A phenylalanine set between a glycine and an alanine marks one surface loop of the target, a carboxyltransferase domain-containing protein from Actinomycetes. Nearby lie a tryptophan and strands bearing both hydrophobic and charged side chains. The binder is a 71-residue miniprotein.

Target sequence: MRRAGDRSWIVDCLPGTVRAVADGAATDGWDAWVTDIVPAAATVLVVARPGTRMAALRRHLRTLATVAAATTVTDAGTPVPPARTVEVGVRYDGADLPAVADRLGTTPAEVARAHAAATHQVGFFGFAPGFAYLDGLPDALRLPRLSTPRPRVEAGVVAIAGNQTVVYPGGTPGGWHQIGTTTAVLWDVDATPPNRLALGDHVRFVEAPA

Starting binder: MREWLERLIRGYSPELQERILRNALPWAERGLRGFRLSDLDAEVLADPRLVVFRVRRKSTGARFYFSAEGF

In silico complex, binder last:
Amino acid sequence: MRRAGDRSWIVDCLPGTVRAVADGAATDGWDAWVTDIVPAAATVLVVARPGTRMAALRRHLRTLATVAAATTVTDAGTPVPPARTVEVGVRYDGADLPAVADRLGTTPAEVARAHAAATHQVGFFGFAPGFAYLDGLPDALRLPRLSTPRPRVEAGVVAIAGNQTVVYPGGTPGGWHQIGTTTAVLWDVDATPPNRLALGDHVRFVEAPA
Amino acid sequence: MREWLERLIRGYSPELQERILRNALPWAERGLRGFRLSDLDAEVLADPRLVVFRVRRKSTGARFYFSAEGF
Repeated sequence: MRRAGDRSWIVDCLPGTVRAVADGAATDGWDAWVTDIVPAAATVLVVARPGTRMAALRRHLRTLATVAAATTVTDAGTPVPPARTVEVGVRYDGADLPAVADRLGTTPAEVARAHAAATHQVGFFGFAPGFAYLDGLPDALRLPRLSTPRPRVEAGVVAIAGNQTVVYPGGTPGGWHQIGTTTAVLWDVDATPPNRLALGDHVRFVEAPA
Repeated sequence: MREWLERLIRGYSPELQERILRNALPWAERGLRGFRLSDLDAEVLADPRLVVFRVRRKSTGARFYFSAEGF
């Protein structure tokens, strides 16, 4: 666990425990201590309320991280706030879809069906503002990243790697397998808020007509 | 954007400030394009391995964050 600035702790999380730590820090008993919770790939940053004793917060965070590590990946039954579901229209026309299907020993149509049938969830934002890493990709669709990333990925490209899905904002490099495209606007500087997705939102991809 | 980021990180050691400017500035420039910086109330929370931008848009109160790891 590491200090960042005057009033935050960075909690280093064991693999697969980031969401459990973040959710635990968001429960009602923690509202008296904490103003913000910022998950990342392997960490949770926790910002203390003014006047919170930082050493006491550290001890509580250590306990939380220990409990989260002891909890299995099965549903622990911990109360979580209701998550909304955001539907994202997609055409499964991505440049890598045939190659993904071949590598998995299946068809493009089956890859599309399995991806659309899954309940995805916003795990964290990284890489760029509004760039959401979505958890929940089935193991049947699990692949490592491409060995050679593309230098520029167009806006709206839907791509997968590991157990995750992303939607590219446009104009960035990318090494994930491109399986589809969406016209959904997930980041708009003129909107309030600018990000359409929020942490913990569920996402369902709905196949759109060609 | 460089001057804006420099002001936000002045509380960190000179060594960490240099790492943040080297590794996070181009990414913040891409991500915050289109915002007026005067409309942003921001904090940079960092250590040698993680940079988190906590941002509030003054005109709307909207909050967002983004992060970079592993530099």

All structures and all shifts in binding described here come from computation, and none has been checked by experiment. Each step alters the incumbent, the best design so far.

## Step 1: L45S+D47L

What follows from L45S+D47L in the binder's first strand?

Prediction: The pair is computed to be neutral, so the starting design remains the incumbent. Leu47 gives up the aspartate's salt bridge to target Arg2 and rests against Ala4 and Ile10. Ser45 still touches the target's Leu45 and adds a hydrogen bond to its Ser8. Gains and losses may cancel.

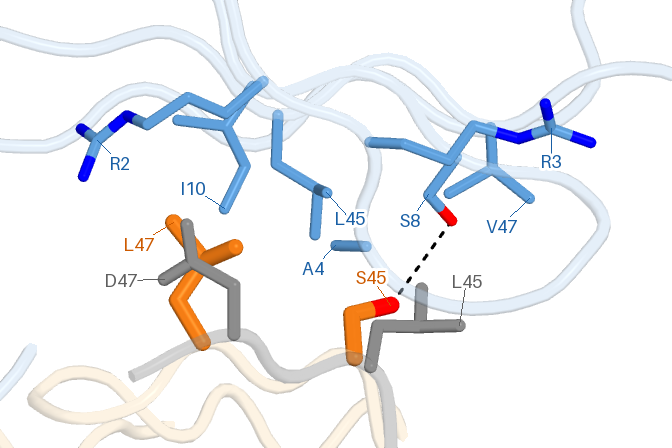
L45S+D47L near target Arg2, Ser8, Ile10 and Leu45, with old side chains gray, new ones orange and target residues blue. These views use one predicted model apiece and draw its polar contacts as dashes; the text follows the consensus of the predictions, so the two can differ.

## Step 2: L45M

How does L45M fare on its own?

Prediction: The modelled interface holds level, and leucine stays. Either hydrophobic side chain lies against target Leu45, apparently doing the same job. A salt bridge appears between binder Glu43 and target Arg7 without evident benefit.

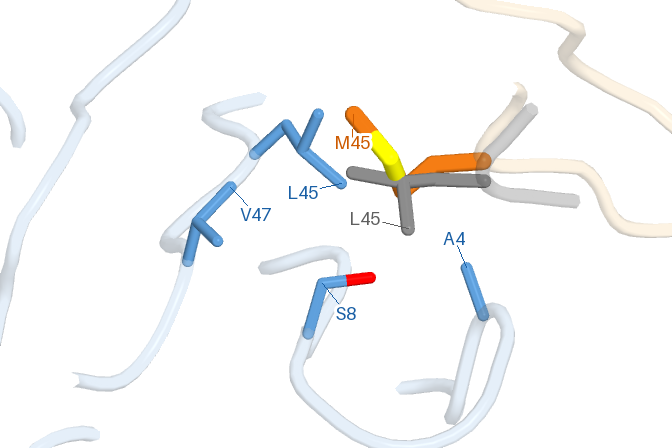
L45M beside target Ala4, Ser8, Leu45 and Val47.

## Step 3: W27N+Y65H

What does W27N+Y65H do, with one substitution in the second helix and one in the third strand?

Prediction: The modelled interface improves greatly, and this variant becomes the incumbent. Trp27 only leans on target Phe127, whereas Asn27 also hydrogen-bonds to its backbone. His65 keeps the tyrosine's contacts with target Val38, Phe125 and Leu199. A small amide plausibly suits the loop's exposed backbone, but neither substitution is tested alone, so the credit cannot be divided.

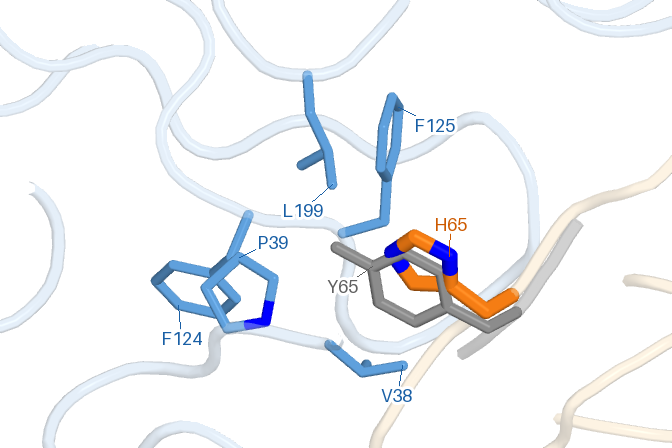
Y65H among target Val38, Phe125 and Leu199.

## Step 4: E43W

What is the effect of E43W in the first strand?

Prediction: It is computed to be unfavorable and is dropped. Neither glutamate nor tryptophan makes lasting contact with the target here, so the contacts leave the result unexplained.

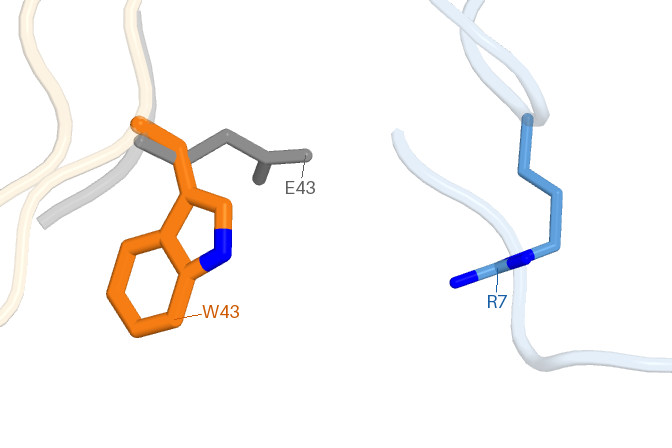
E43W with target Arg7.

## Step 5: A68I

How does the design respond to A68I in the third strand?

Prediction: The substitution is computed to be favorable and joins the incumbent. Alanine has no stable partner, while the larger isoleucine just grazes target Phe127. Elsewhere, binder Arg49 gains a salt bridge to target Asp12, and binder Tyr12 meets target Gly5. Extra hydrophobic cover near the ring may help, though so faint a contact is thin evidence.

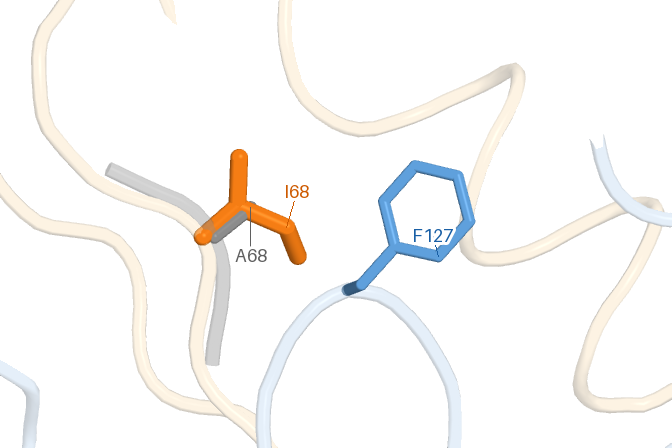
A68I beside target Phe127.

## Step 6: D47K+R54Y

What happens when D47K+R54Y changes the charges on the first two strands?

Prediction: The modelled interface deteriorates sharply, and the incumbent stands. Two salt bridges disappear, from Asp47 to target Arg2 and from Arg54 to target Asp36. Lys47 pairs with target Asp12 instead but brings positive charge beside Arg2, and Tyr54 offers Asp36 an uncharged hydrogen bond. Poorer charge matching is a likely cause, though either substitution could dominate.

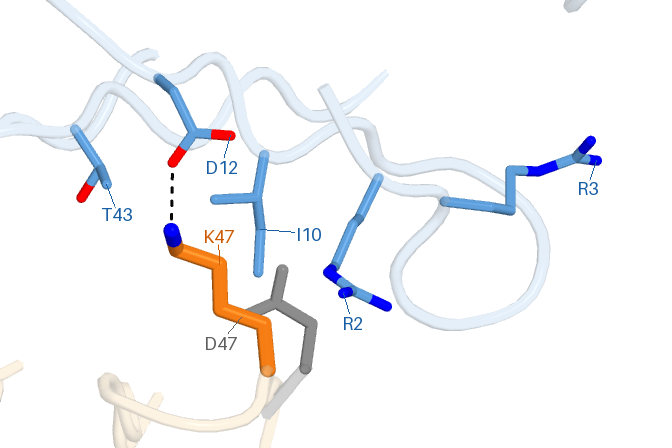
D47K near target Arg2, Ile10 and Asp12.

## Step 7: G31L

What comes of adding a side chain to the second helix with G31L?

Prediction: The change is computed to be strongly unfavorable, so glycine stays. Gly31 only brushes target Pro129 and Trp187. Leucine presses against Ala128 and Pro129, and binder Asn27 loses its hydrogen bond to the backbone of target Phe127. The side chain probably keeps the helix from seating closely on the loop, so added contact need not mean a better fit.

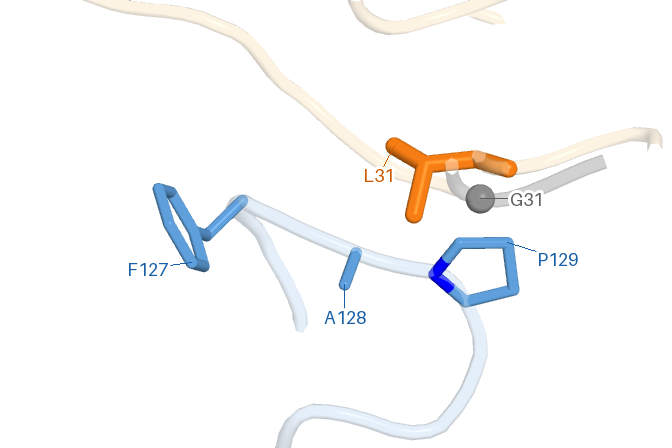
G31L against target Phe127, Ala128 and Pro129.

## Step 8: Y12S

Where does Y12S, in a binder loop, leave the design?

Prediction: The modelled interface is about as good as before, and tyrosine is retained. Serine loses the contact with target Gly5, while binder Arg30 gains a hydrogen bond to the backbone of target Gly171. The tyrosine's contact seems dispensable.

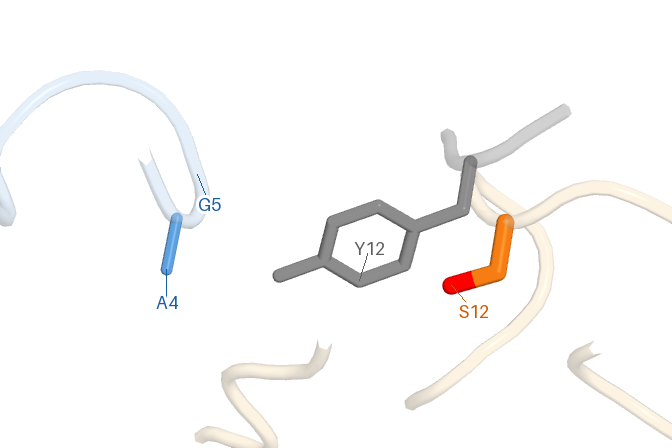
Y12S near target Ala4 and Gly5.

## Step 9: N23E

What does N23E, a new negative charge on the second helix, bring?

Prediction: It is computed to be neutral and is not kept. Neither residue engages the target steadily, which probably leaves the charge little to act on.

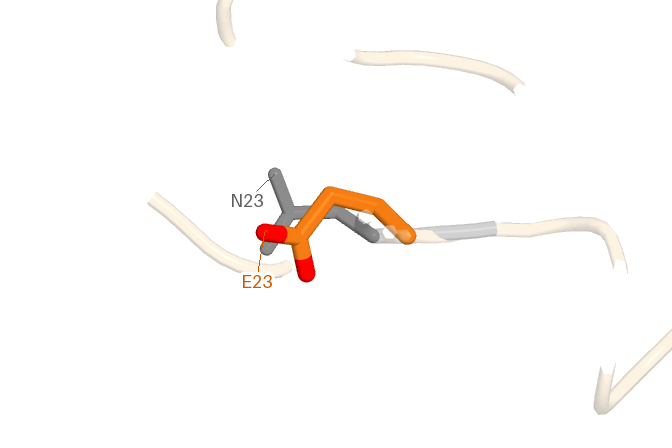
N23E, with no target residue close enough to be drawn.

## Step 10: G31Y+R54K

How does G31Y+R54K compare with the incumbent?

Prediction: The modelled interface deteriorates, and both substitutions are set aside. Lys54 preserves the arginine's salt bridge to target Asp36 and its contact with Val47. Tyr31, like leucine before it, lies against target Ala128 and Pro129, and binder Asn27 again loses its hydrogen bond. That repetition points to position 31, without clearing the lysine.

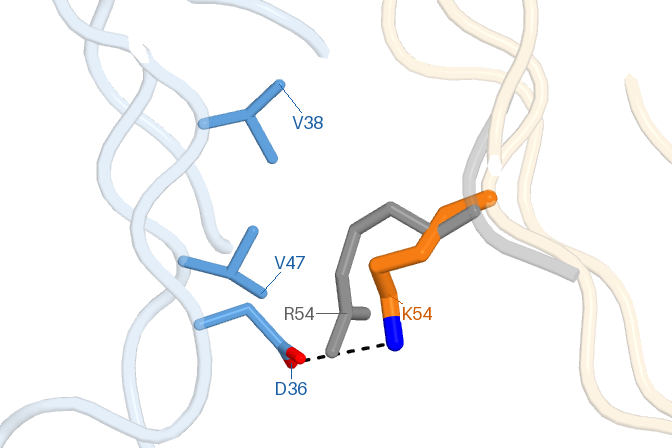
R54K beside target Asp36, Val38 and Val47.

## Step 11: R49Y

What results from R49Y in the loop between the first two strands?

Prediction: The computed outcome is a tie, and arginine remains. Arg49 forms a salt bridge with target Asp12 but also sits close to the positive Arg2, which tyrosine scarcely reaches. Removing an attraction and a repulsion together may leave the balance intact.

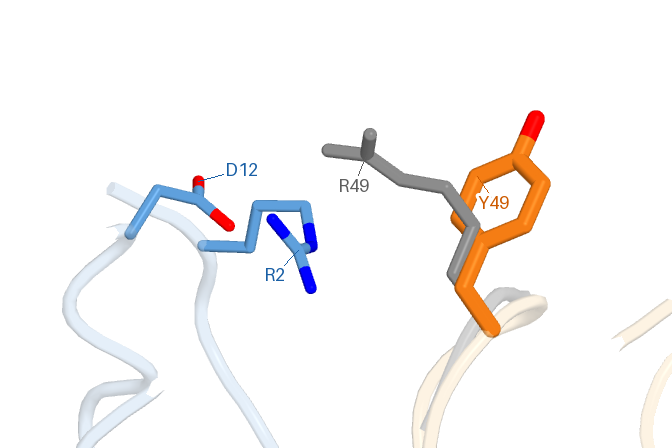
R49Y with target Arg2 and Asp12.

## Step 12: A62S

How is the hydroxyl of A62S received in the third strand?

Prediction: The modelled interface neither improves nor deteriorates, so alanine is kept. Both residues rest on target Pro193, and serine adds no hydrogen bond to the target. Either small side chain appears adequate.

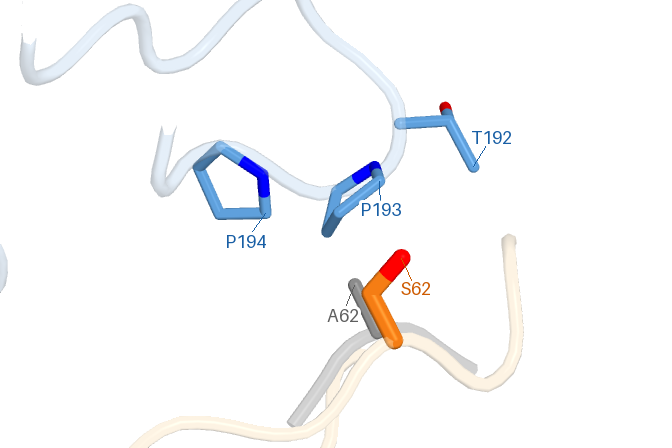
A62S beside target Thr192, Pro193 and Pro194.

## Step 13: E69A

What follows when E69A shortens a side chain near the binder's C terminus?

Prediction: The substitution is computed to be neutral, leaving the incumbent in place. Glu69 touches target Ala41 and hydrogen-bonds to its backbone, while alanine does neither. The bond may be worth little overall because a carboxylate must shed water to form it.

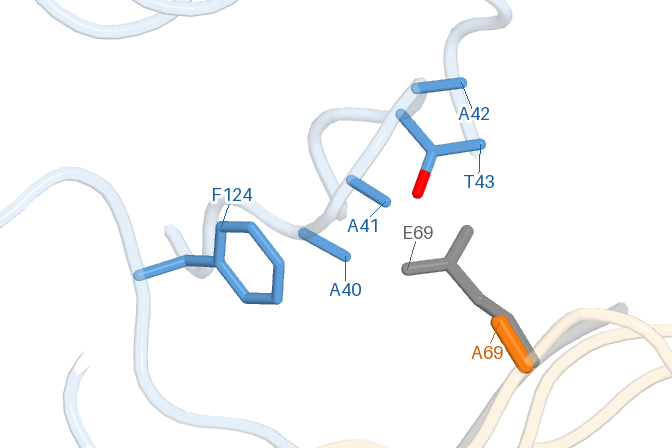
E69A near target Ala40, Ala41, Ala42 and Thr43.

## Step 14: L50I

What is the effect of moving a branch point with L50I in the second strand?

Prediction: No clear difference is computed, and leucine carries on. Both isomers sit against target Ile10, suggesting that this hydrophobic contact tolerates either shape.

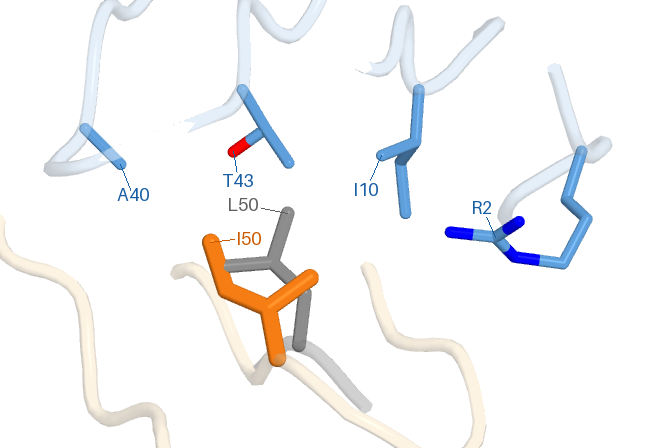
L50I near target Arg2, Ile10 and Thr43.

## Step 15: F66W

How does the larger ring of F66W fare in the third strand?

Prediction: The modelled interface improves, and Trp66 enters the incumbent. It keeps the phenylalanine's contacts with target Phe125, Ala128 and Pro129 and extends to Gly126. Binder Leu32 now meets Pro129 as binder Phe64 leaves it, and the backbone of binder Gly31 hydrogen-bonds to target Trp187. The broader ring seems to cover the loop more fully and may help settle the helix.

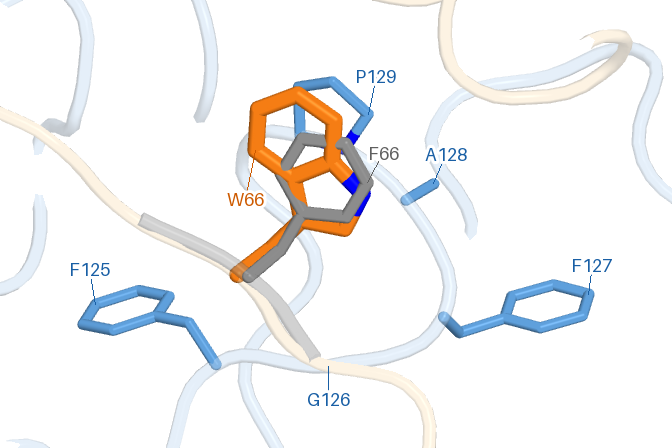
F66W along target Phe125, Gly126, Phe127, Ala128 and Pro129.

## Step 16: Y12I+I68W

What does Y12I+I68W do to this incumbent?

Prediction: Together the substitutions are computed to be neutral, and neither is adopted. Trp68 lies more fully against target Phe127 than isoleucine does, while Ile12 loses the tyrosine's faint touch on target Gly5. More contact with Phe127 brings no evident reward, although opposing effects could be hidden in the pair.

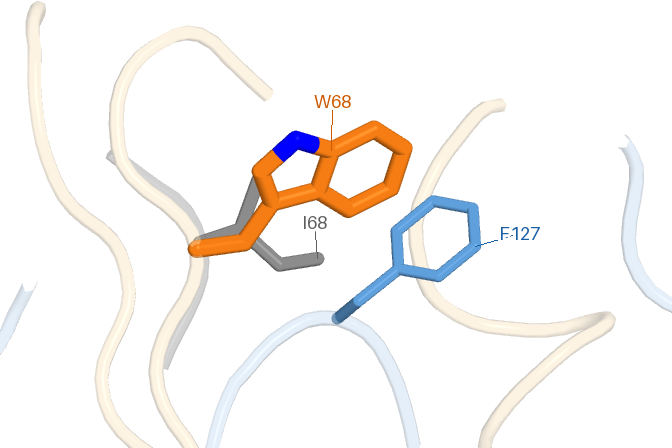
I68W beside target Phe127.

## Step 17: W66D+E69M

What happens with W66D+E69M, both in the third strand?

Prediction: The pair is computed to be highly unfavorable and is discarded. Of the tryptophan's target partners, Asp66 retains only Pro129. Met69 gives up the glutamate's hydrogen bonds to target Ala41, Ala42 and Thr43 and merely skims Phe127. Since E69A is tolerated in an earlier incumbent, the likelier cause is a short, charged side chain at position 66 facing a largely nonpolar surface.

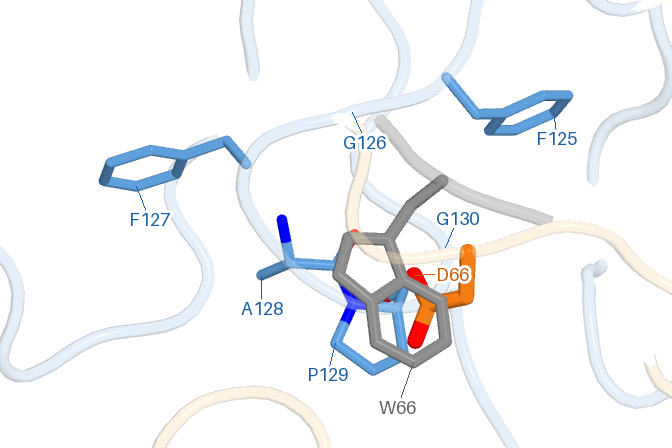
W66D along target Phe125, Gly126, Ala128 and Pro129.

## What the target wants

The best design carries W27N+Y65H+F66W+A68I. Its predicted binding is far better than that of the start, and its interface is modelled with confidence.

Final binder: MREWLERLIRGYSPELQERILRNALPNAERGLRGFRLSDLDAEVLADPRLVVFRVRRKSTGARFHWSIEGF

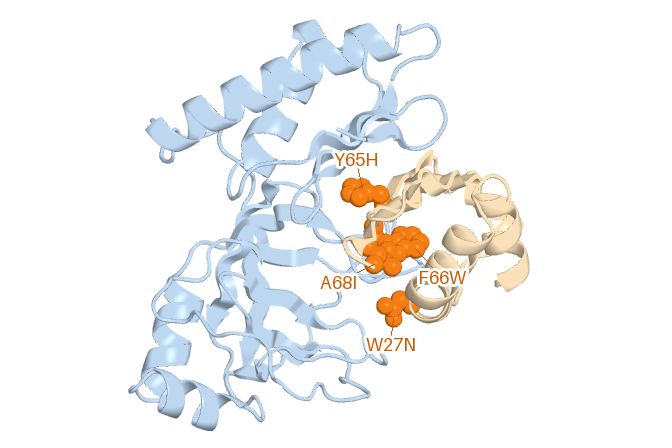
The whole final complex, with the target pale blue, the binder pale orange and the side chains that differ from the start as orange spheres.

The predictions favor a close fit around target Phe125 to Pro129. On the binder, that means a broad aromatic at position 66, isoleucine over alanine at 68, and Asn27 with His65, which are supported only as a pair. Binder Asn27 and Ser67 hydrogen-bond to the backbone of this stretch, and Gly31 appears to let the helix approach it.

Along the target's strands, the favored designs keep an acid at binder position 47 facing Arg2 and a base at 54 facing Asp36, with hydrophobic side chains at 45, 50 and 52. Binder Phe35 and Phe64 cover target Trp187, although they, like Val52 and Ser67, are never varied. Binder positions 12, 23, 45, 49, 50, 62 and 69 each tolerate at least one substitution.

The predictions argue against a bulky side chain at binder position 31, tryptophan at 43, disturbing the charges at 47 and 54 together, and probably a small acid in place of the ring at 66.